Designing a nanobody against an MmcQ/YjbR family protein

A methionine on a target loop, flanked by a second methionine and a serine, lies where the nanobody's framework and binding loops meet. It belongs to an MmcQ/YjbR family DNA-binding protein from Bacteroidota. All structures and binding effects here are model predictions, and none is an experimental finding.

Target sequence: MEEQYFNEIRKRFCSNATEIEEGKMMSFEAIKYKRKVFAFFTGNKKMVFKLGKEFNPDTQDFDINVFNPYVKRAPFNGWFEVPYSAKEYWPTLTEKSLSLLKSEM

Starting nanobody: QVQLQESGGGLVQAGGSLRLSCAASGSSIDNMLMGWYRQAPGKQREFVAISLSPNPRYAGSVKGRFTISRDNAKNTVYLQMNSLEPEDTAVYYCNVLYENLEYWGQGTQVTVSA

Backbone model:
Amino acid sequence: MEEQYFNEIRKRFCSNATEIEEGKMMSFEAIKYKRKVFAFFTGNKKMVFKLGKEFNPDTQDFDINVFNPYVKRAPFNGWFEVPYSAKEYWPTLTEKSLSLLKSEM
Amino acid sequence: QVQLQESGGGLVQAGGSLRLSCAASGSSIDNMLMGWYRQAPGKQREFVAISLSPNPRYAGSVKGRFTISRDNAKNTVYLQMNSLEPEDTAVYYCNVLYENLEYWGQGTQVTVSA
């Protein structure tokens, strides 16, 4: 269910541009633009997005948290995780992450 | 710019152990997803392990035998490889995601003799 919906989002983005690719990043299924990772699906059934270090998850009205792959360490700077319970935001955040990556290139 | 330096490879008999190290520069390993891949001769590079807390992830073929760990003071990730088998013979690569890019080390050869 969770991974299936991620795959649907990924397929949609890949079908809209040839520069957007499926792939893996360290066993996680990922979405890439010109070989750069901007979103991926984790083993805990969440999507993770690069939204930048200025993005504030506390101002959002849905469940989004800093991505922290190392408990008791500083969060992963500029990356955020969103559970399936907030899946309605996954497509919009995928687009936001892609746009950020394009603006940095 | 992230740079990665692997070390600790070598020749070992089956049943033996090795510890690989990957020292990172350019940023703290707290800002990196770090893991290990390996490539045996004539085969595609395959996933070995990723450093996650509290529970790292491993390829099924190495689970229970390999342990990945971190030393933030040395900015280094380790792969402890126990109960080595000839099938573990490969070049082992440190792999990092930093920002949007993947970085790879130069590789360190591990050879396990029967």

Numbering is sequential along each chain and follows no antibody scheme. The methionine is target M26. Around it, the binder's CDR1 and CDR2 reach the target loop containing P69, Y70 and R73, while CDR3 meets target K32, V37 and K50. Each step makes substitutions in the parent sequence, meaning the best binder so far, and is judged against it.

Step 1. The predicted effect of D30Q on binding is detrimental. In CDR1, D30 forms a salt bridge with target R73, whereas neutral glutamine only grazes target Y70 and R73. Binder N72 also loses its packing against R73, so the charge pair may help hold this edge together.

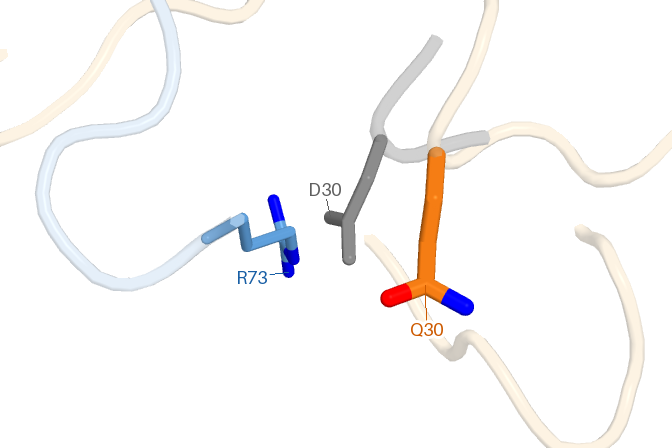
D30Q near target R73, with the old side chain in gray, the new one in orange and target residues in blue. Only one of the repeated predictions is pictured each time, with dashes for its possible hydrogen bonds; a bond that most other predictions lack is treated as absent in the text.

Step 2. For binding to the target, I50V is predicted to be beneficial. The CDR2 isoleucine packs against target M26 and F28; valine, one carbon smaller, keeps only M26. Binder L33 also loses contact with target P69. These losses do not explain the gain, though relief of crowding is possible. I50V joins the parent sequence.

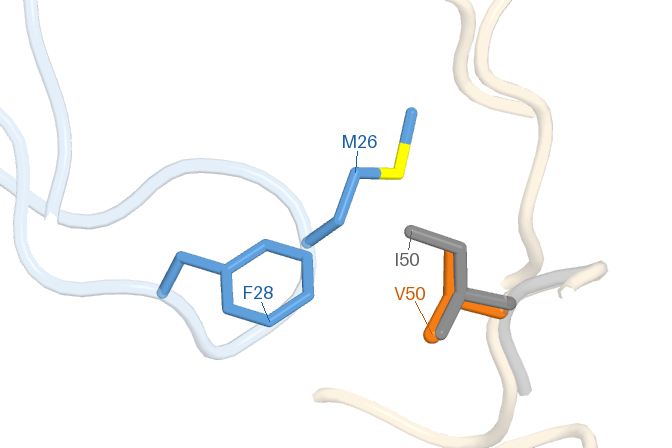
I50V with target M26 and F28.

Step 3. M34Y probably leaves the binder holding the target less tightly, by the model's estimate. M34 in CDR1 hardly reaches target M26 and Y70. Tyrosine packs against Y70, and binder L52 gains target F28, but binder R70 loses its hydrogen bond to Y70. The ring may disturb its neighbors more than its packing repays.

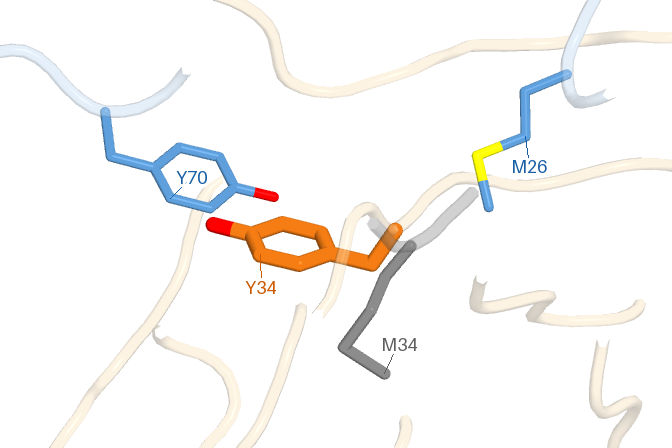
M34Y with target M26 and Y70.

Step 4. Relative to the parent sequence, N31S with S53D makes a better predicted binder. Position 31 in CDR1 only brushes target F76 either way. In CDR2, D53 keeps serine's backbone hydrogen bond to target P69 and its packing on Y70, then adds packing on target V71 and a hydrogen bond to its backbone. Binder R70 loses its bond to target Y70, and binder L97 leaves target W79. The V71 contacts are a plausible cause, but the substitutions are not tested separately. Both are carried forward.

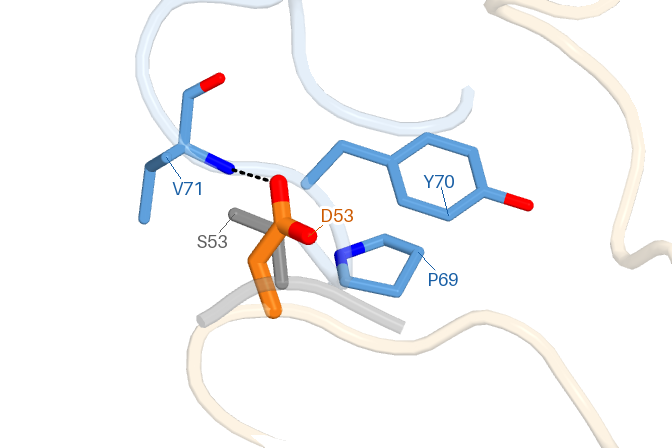
S53D with target P69, Y70 and V71.

Step 5. With V96S and E99Y, predicted engagement with the target fades sharply. In the parent's CDR3, V96 lies at the fringe of target M26 and E99 forms a salt bridge with target K50. The variant yields no reliable bound structure. Tyrosine cannot replace the charge pair and serine may weaken the loop's support, so either could be responsible.

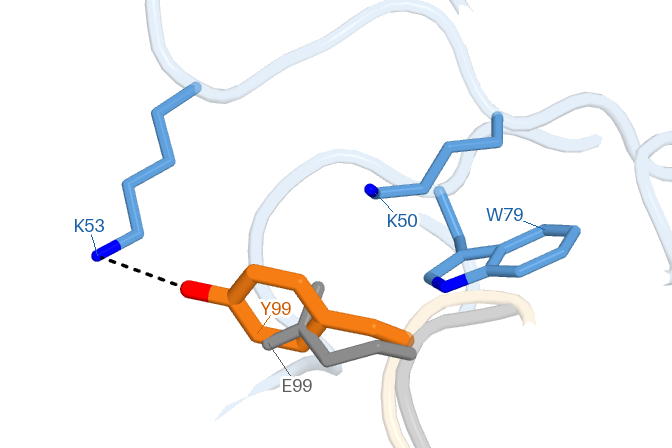
E99Y with target K50, K53 and W79.

Step 6. The variant carrying S31E and D53S is predicted to bind more loosely than its parent. E31 only skims target F76 and N77, while S53 gives up the contacts with target V71. Binder R70 regains its bond to target Y70, but binder N72 loses a hydrogen bond the parent makes to target R73. This fits a useful role for D53, although E31 may share the blame.

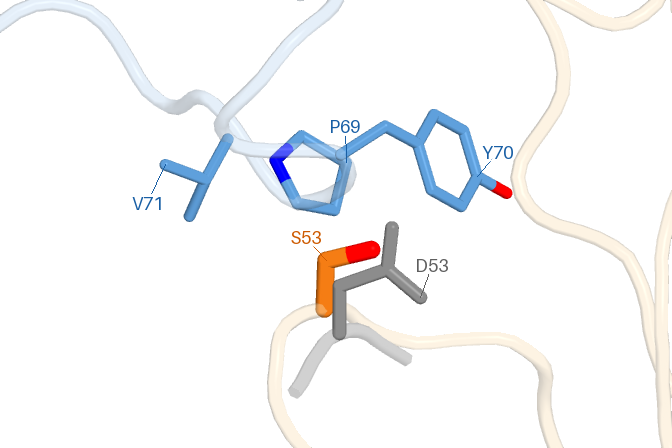
D53S with target P69, Y70 and V71.

Step 7. N95I has an unfavorable effect on computed binding. At the base of CDR3, both asparagine and isoleucine pack against target M26. Binder M34 gains a backbone hydrogen bond to target Y70 and binder L97 regains target W79, while the bond from binder N72 to target R73 disappears. These mixed changes offer no clear explanation.

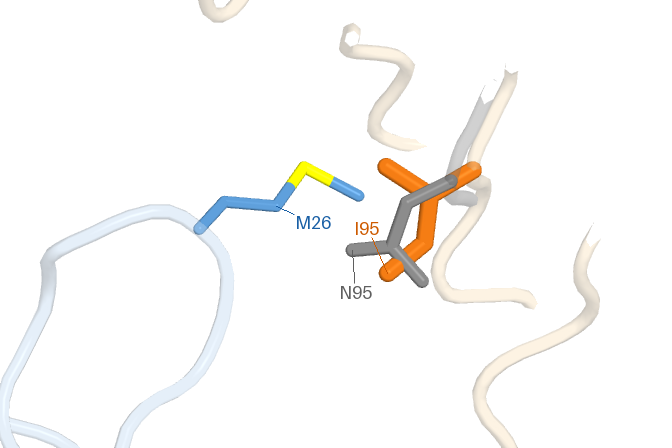
N95I with target M26.

Step 8. For modelled binding, R57F is strongly detrimental. R57 in CDR2 hydrogen-bonds to target S27 and packs against F28; phenylalanine merely rests against S27. New packing of binder L33 on target F28 and binder N100 on target K36 does not compensate. Arginine's combination of reach and hydrogen-bond donors appears to suit this spot.

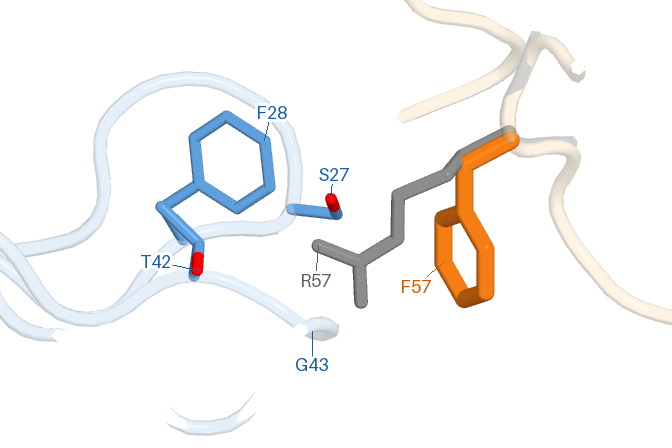
R57F with target S27, F28, T42 and G43.

Step 9. L52F is expected to leave the binder attached much less tightly. L52 in CDR2 makes only glancing contact with target F28, P69 and Y70, whereas phenylalanine packs against target F28, F67 and P69. The added contacts do not account for the loss; perhaps the rigid ring fits only with strain.

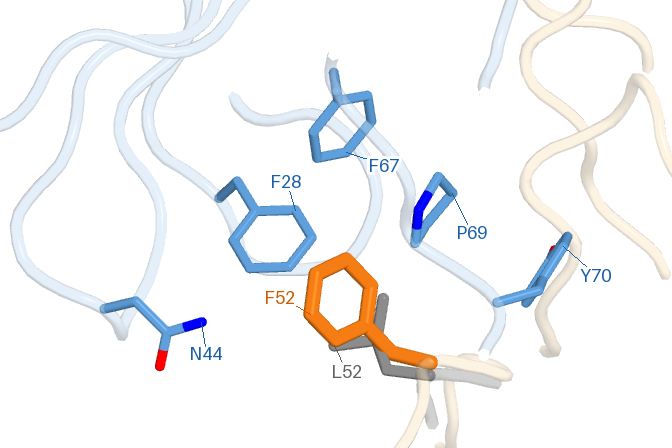
L52F with target F28, N44, F67, P69 and Y70.

Step 10. Compared with the parent sequence, D30Y makes a poorer predicted binder. Tyrosine still packs against target R73, but the salt bridge goes, as does binder N72's hydrogen bond to R73. Binder M34 and L97 gain contacts with target Y70 and W79, respectively. Since glutamine also does worse here, the negative charge seems to matter.

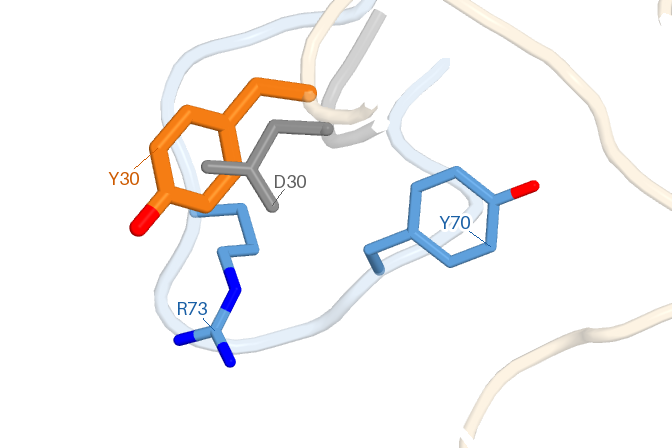
D30Y with target Y70 and R73.

Step 11. The E102F variant's modelled engagement with the target falls steeply. E102 in CDR3 packs against target M25 and forms a salt bridge with target K32. With phenylalanine, no dependable complex emerges. A ring could in principle cover methionine, but it offers the lysine no countercharge.

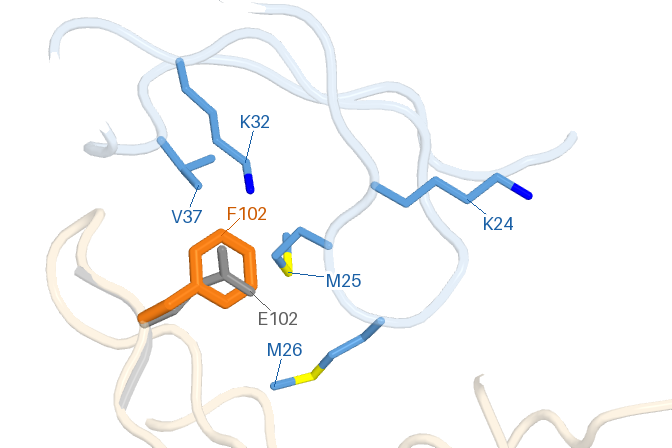
E102F laid onto the earlier design's pose, with target K24, M25, M26, K32 and V37.

Step 12. N100D comes out as a far looser binder in the prediction. N100 in CDR3 pairs backbone to backbone with target V37, makes a further hydrogen bond to that backbone, bonds to target K50 and packs against target L101. The variant cannot be placed with confidence. Aspartate has nearly the same shape but lacks the amide donor, which the V37 backbone may require.

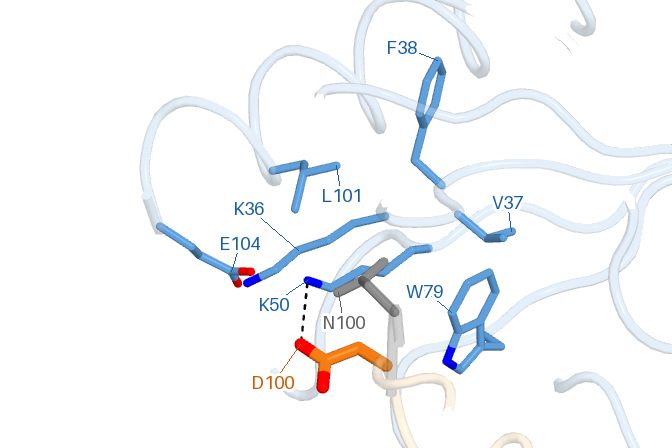
N100D with target K36, V37, F38, K50, W79, L101 and E104.

Step 13. Together, L33N and N95Q have a severely detrimental effect on predicted binding. In the parent, L33 of CDR1 sits among target M25, M26, P69 and F76, and N95 touches M26. No convincing bound arrangement remains. A polar amide would suit that hydrophobic patch poorly, though the longer side chain at 95 may also contribute.

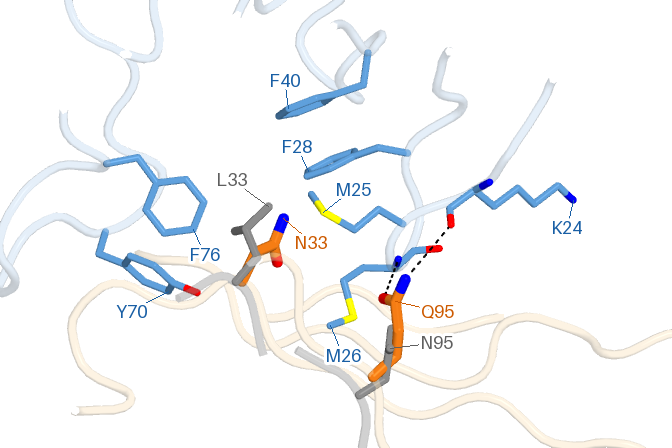
L33N and N95Q with target K24, M25, M26, F28, F40, Y70 and F76.

Step 14. For binding to the target, S51T is computed to be detrimental. S51 in CDR2 scarcely meets target Y70, while threonine packs against it. Binder N100 gains target K36, but binder N72 loses its hydrogen bond to target R73. The extra methyl group may nudge the neighboring loops out of alignment.

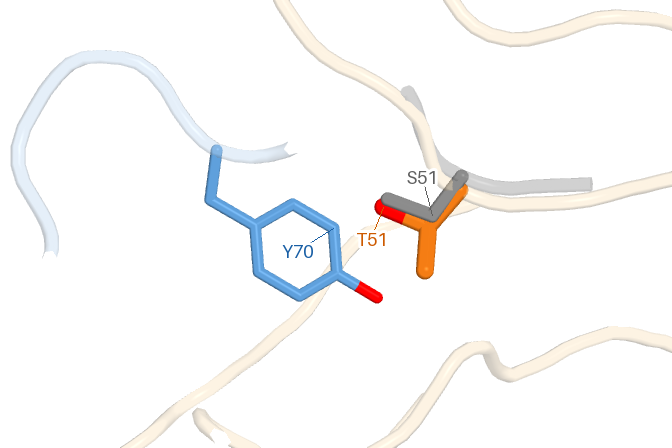
S51T with target Y70.

Step 15. G35E probably leaves the binder with a much weaker hold, according to the model. G35, at the end of CDR1, lies just within reach of target M26. The glutamate variant has no trustworthy bound pose. A long, charged side chain would plausibly crowd the space that glycine leaves for the methionine.

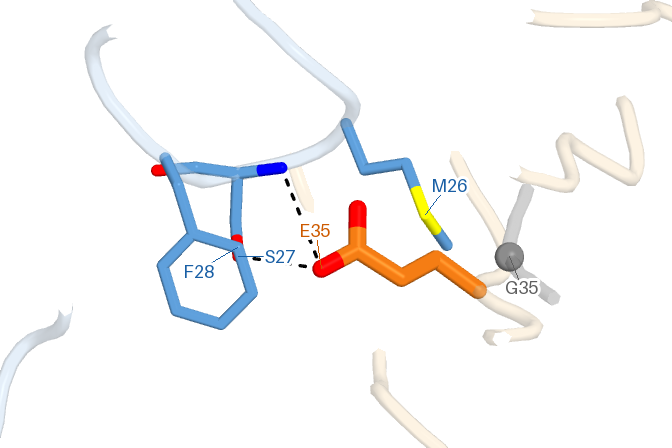
G35E with target M26, S27 and F28.

Step 16. Relative to the parent sequence, S31V with D53I makes a far poorer predicted binder. V31 only grazes target Y70, P75 and N77. I53 keeps the backbone bond to target P69 and packs along P69 to V71, but loses the hydrogen bond to V71. Binder L97 regains target W79, while binder D30 loses its salt bridge to target R73 and binder N72 leaves R73 altogether. These polar losses may explain the result, without singling out either substitution.

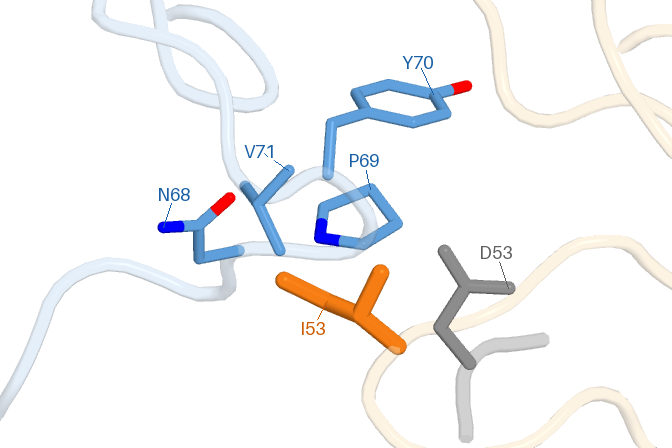
D53I with target N68, P69, Y70 and V71.

Step 17. With L33D and M34K, computed engagement with the target drops greatly. The parent's L33 fills the patch around target M25, M26 and F76, with M34 at its margin. The variant finds no credible placement. Burying charge here is probably costly, although the two substitutions cannot be disentangled.

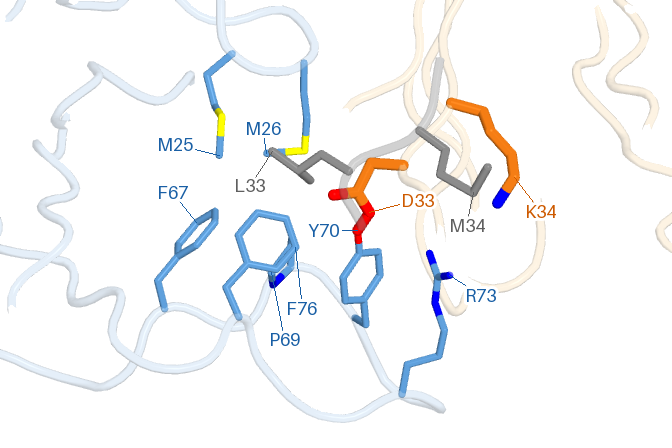
L33D and M34K with target M25, M26, F67, P69, Y70, R73 and F76.

Step 18. The combination of G35T and D53S is predicted to bind far more loosely than the parent, and its bound structure is uncertain. Threonine adds bulk beside target M26, and serine removes the carboxylate near target V71. D53S is compatible with a defined complex in step 6, so suspicion falls on G35T, as step 15 would also suggest.

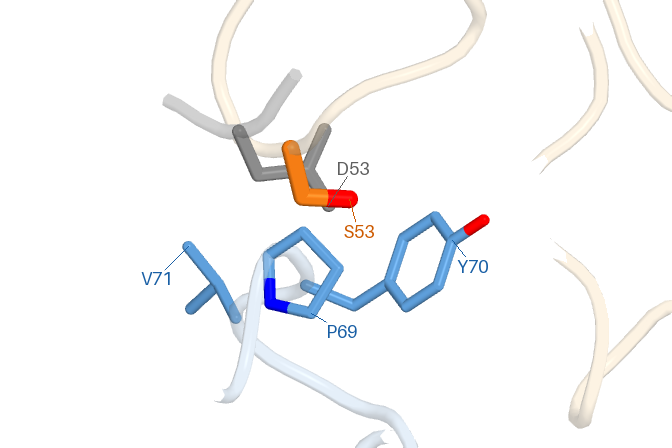
D53S with target P69, Y70 and V71.

Step 19. The predicted effect of E102D on binding is strongly unfavorable. Aspartate keeps the charge that pairs with target K32 but is one methylene shorter, and no reliable complex forms. Taken with E102F, this suggests that the position needs both charge and length to reach K32 while lying against target M25.

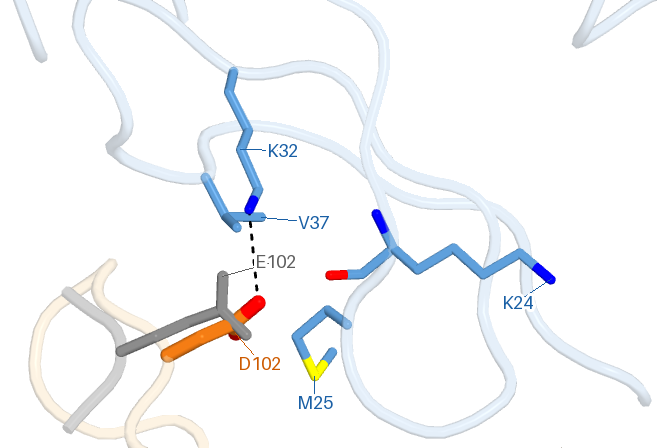
E102D with target K24, M25, K32 and V37.

The best design carries N31S, I50V and S53D, and is predicted to bind far better than the starting nanobody, with a confidently modelled interface.

Final sequence: QVQLQESGGGLVQAGGSLRLSCAASGSSIDSMLMGWYRQAPGKQREFVAVSLDPNPRYAGSVKGRFTISRDNAKNTVYLQMNSLEPEDTAVYYCNVLYENLEYWGQGTQVTVSA

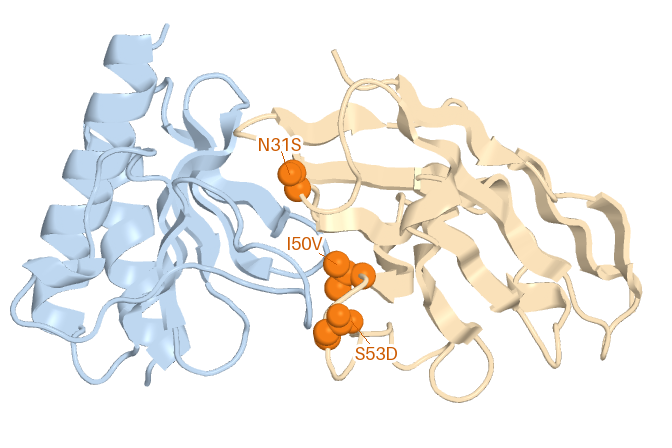
The final complex, with the target in pale blue, the binder in pale orange and side chains that differ from the start as orange spheres.

The predictions favor a closely fitted, largely hydrophobic center around target M25 and M26. On the binder, that means leucine at 33, valine at 50, glycine at 35 and asparagine at 95, with framework Y37 and F47 also contacting the methionine at 26.

Around this center, they favor precisely matched polar binder residues: D30 for target R73, R57 for target S27, the amide of N100 for the target V37 backbone, and full-length E102 for target K32. Binder D53 against target V71 and binder E99 against target K50 also look useful, although their evidence comes only from paired substitutions.

The predictions argue against polar or charged side chains at binder 33, added bulk at 34, 35, 51 or 52, and trading the polar contacts for aromatic packing. Even close replacements such as N100D and E102D are disfavored.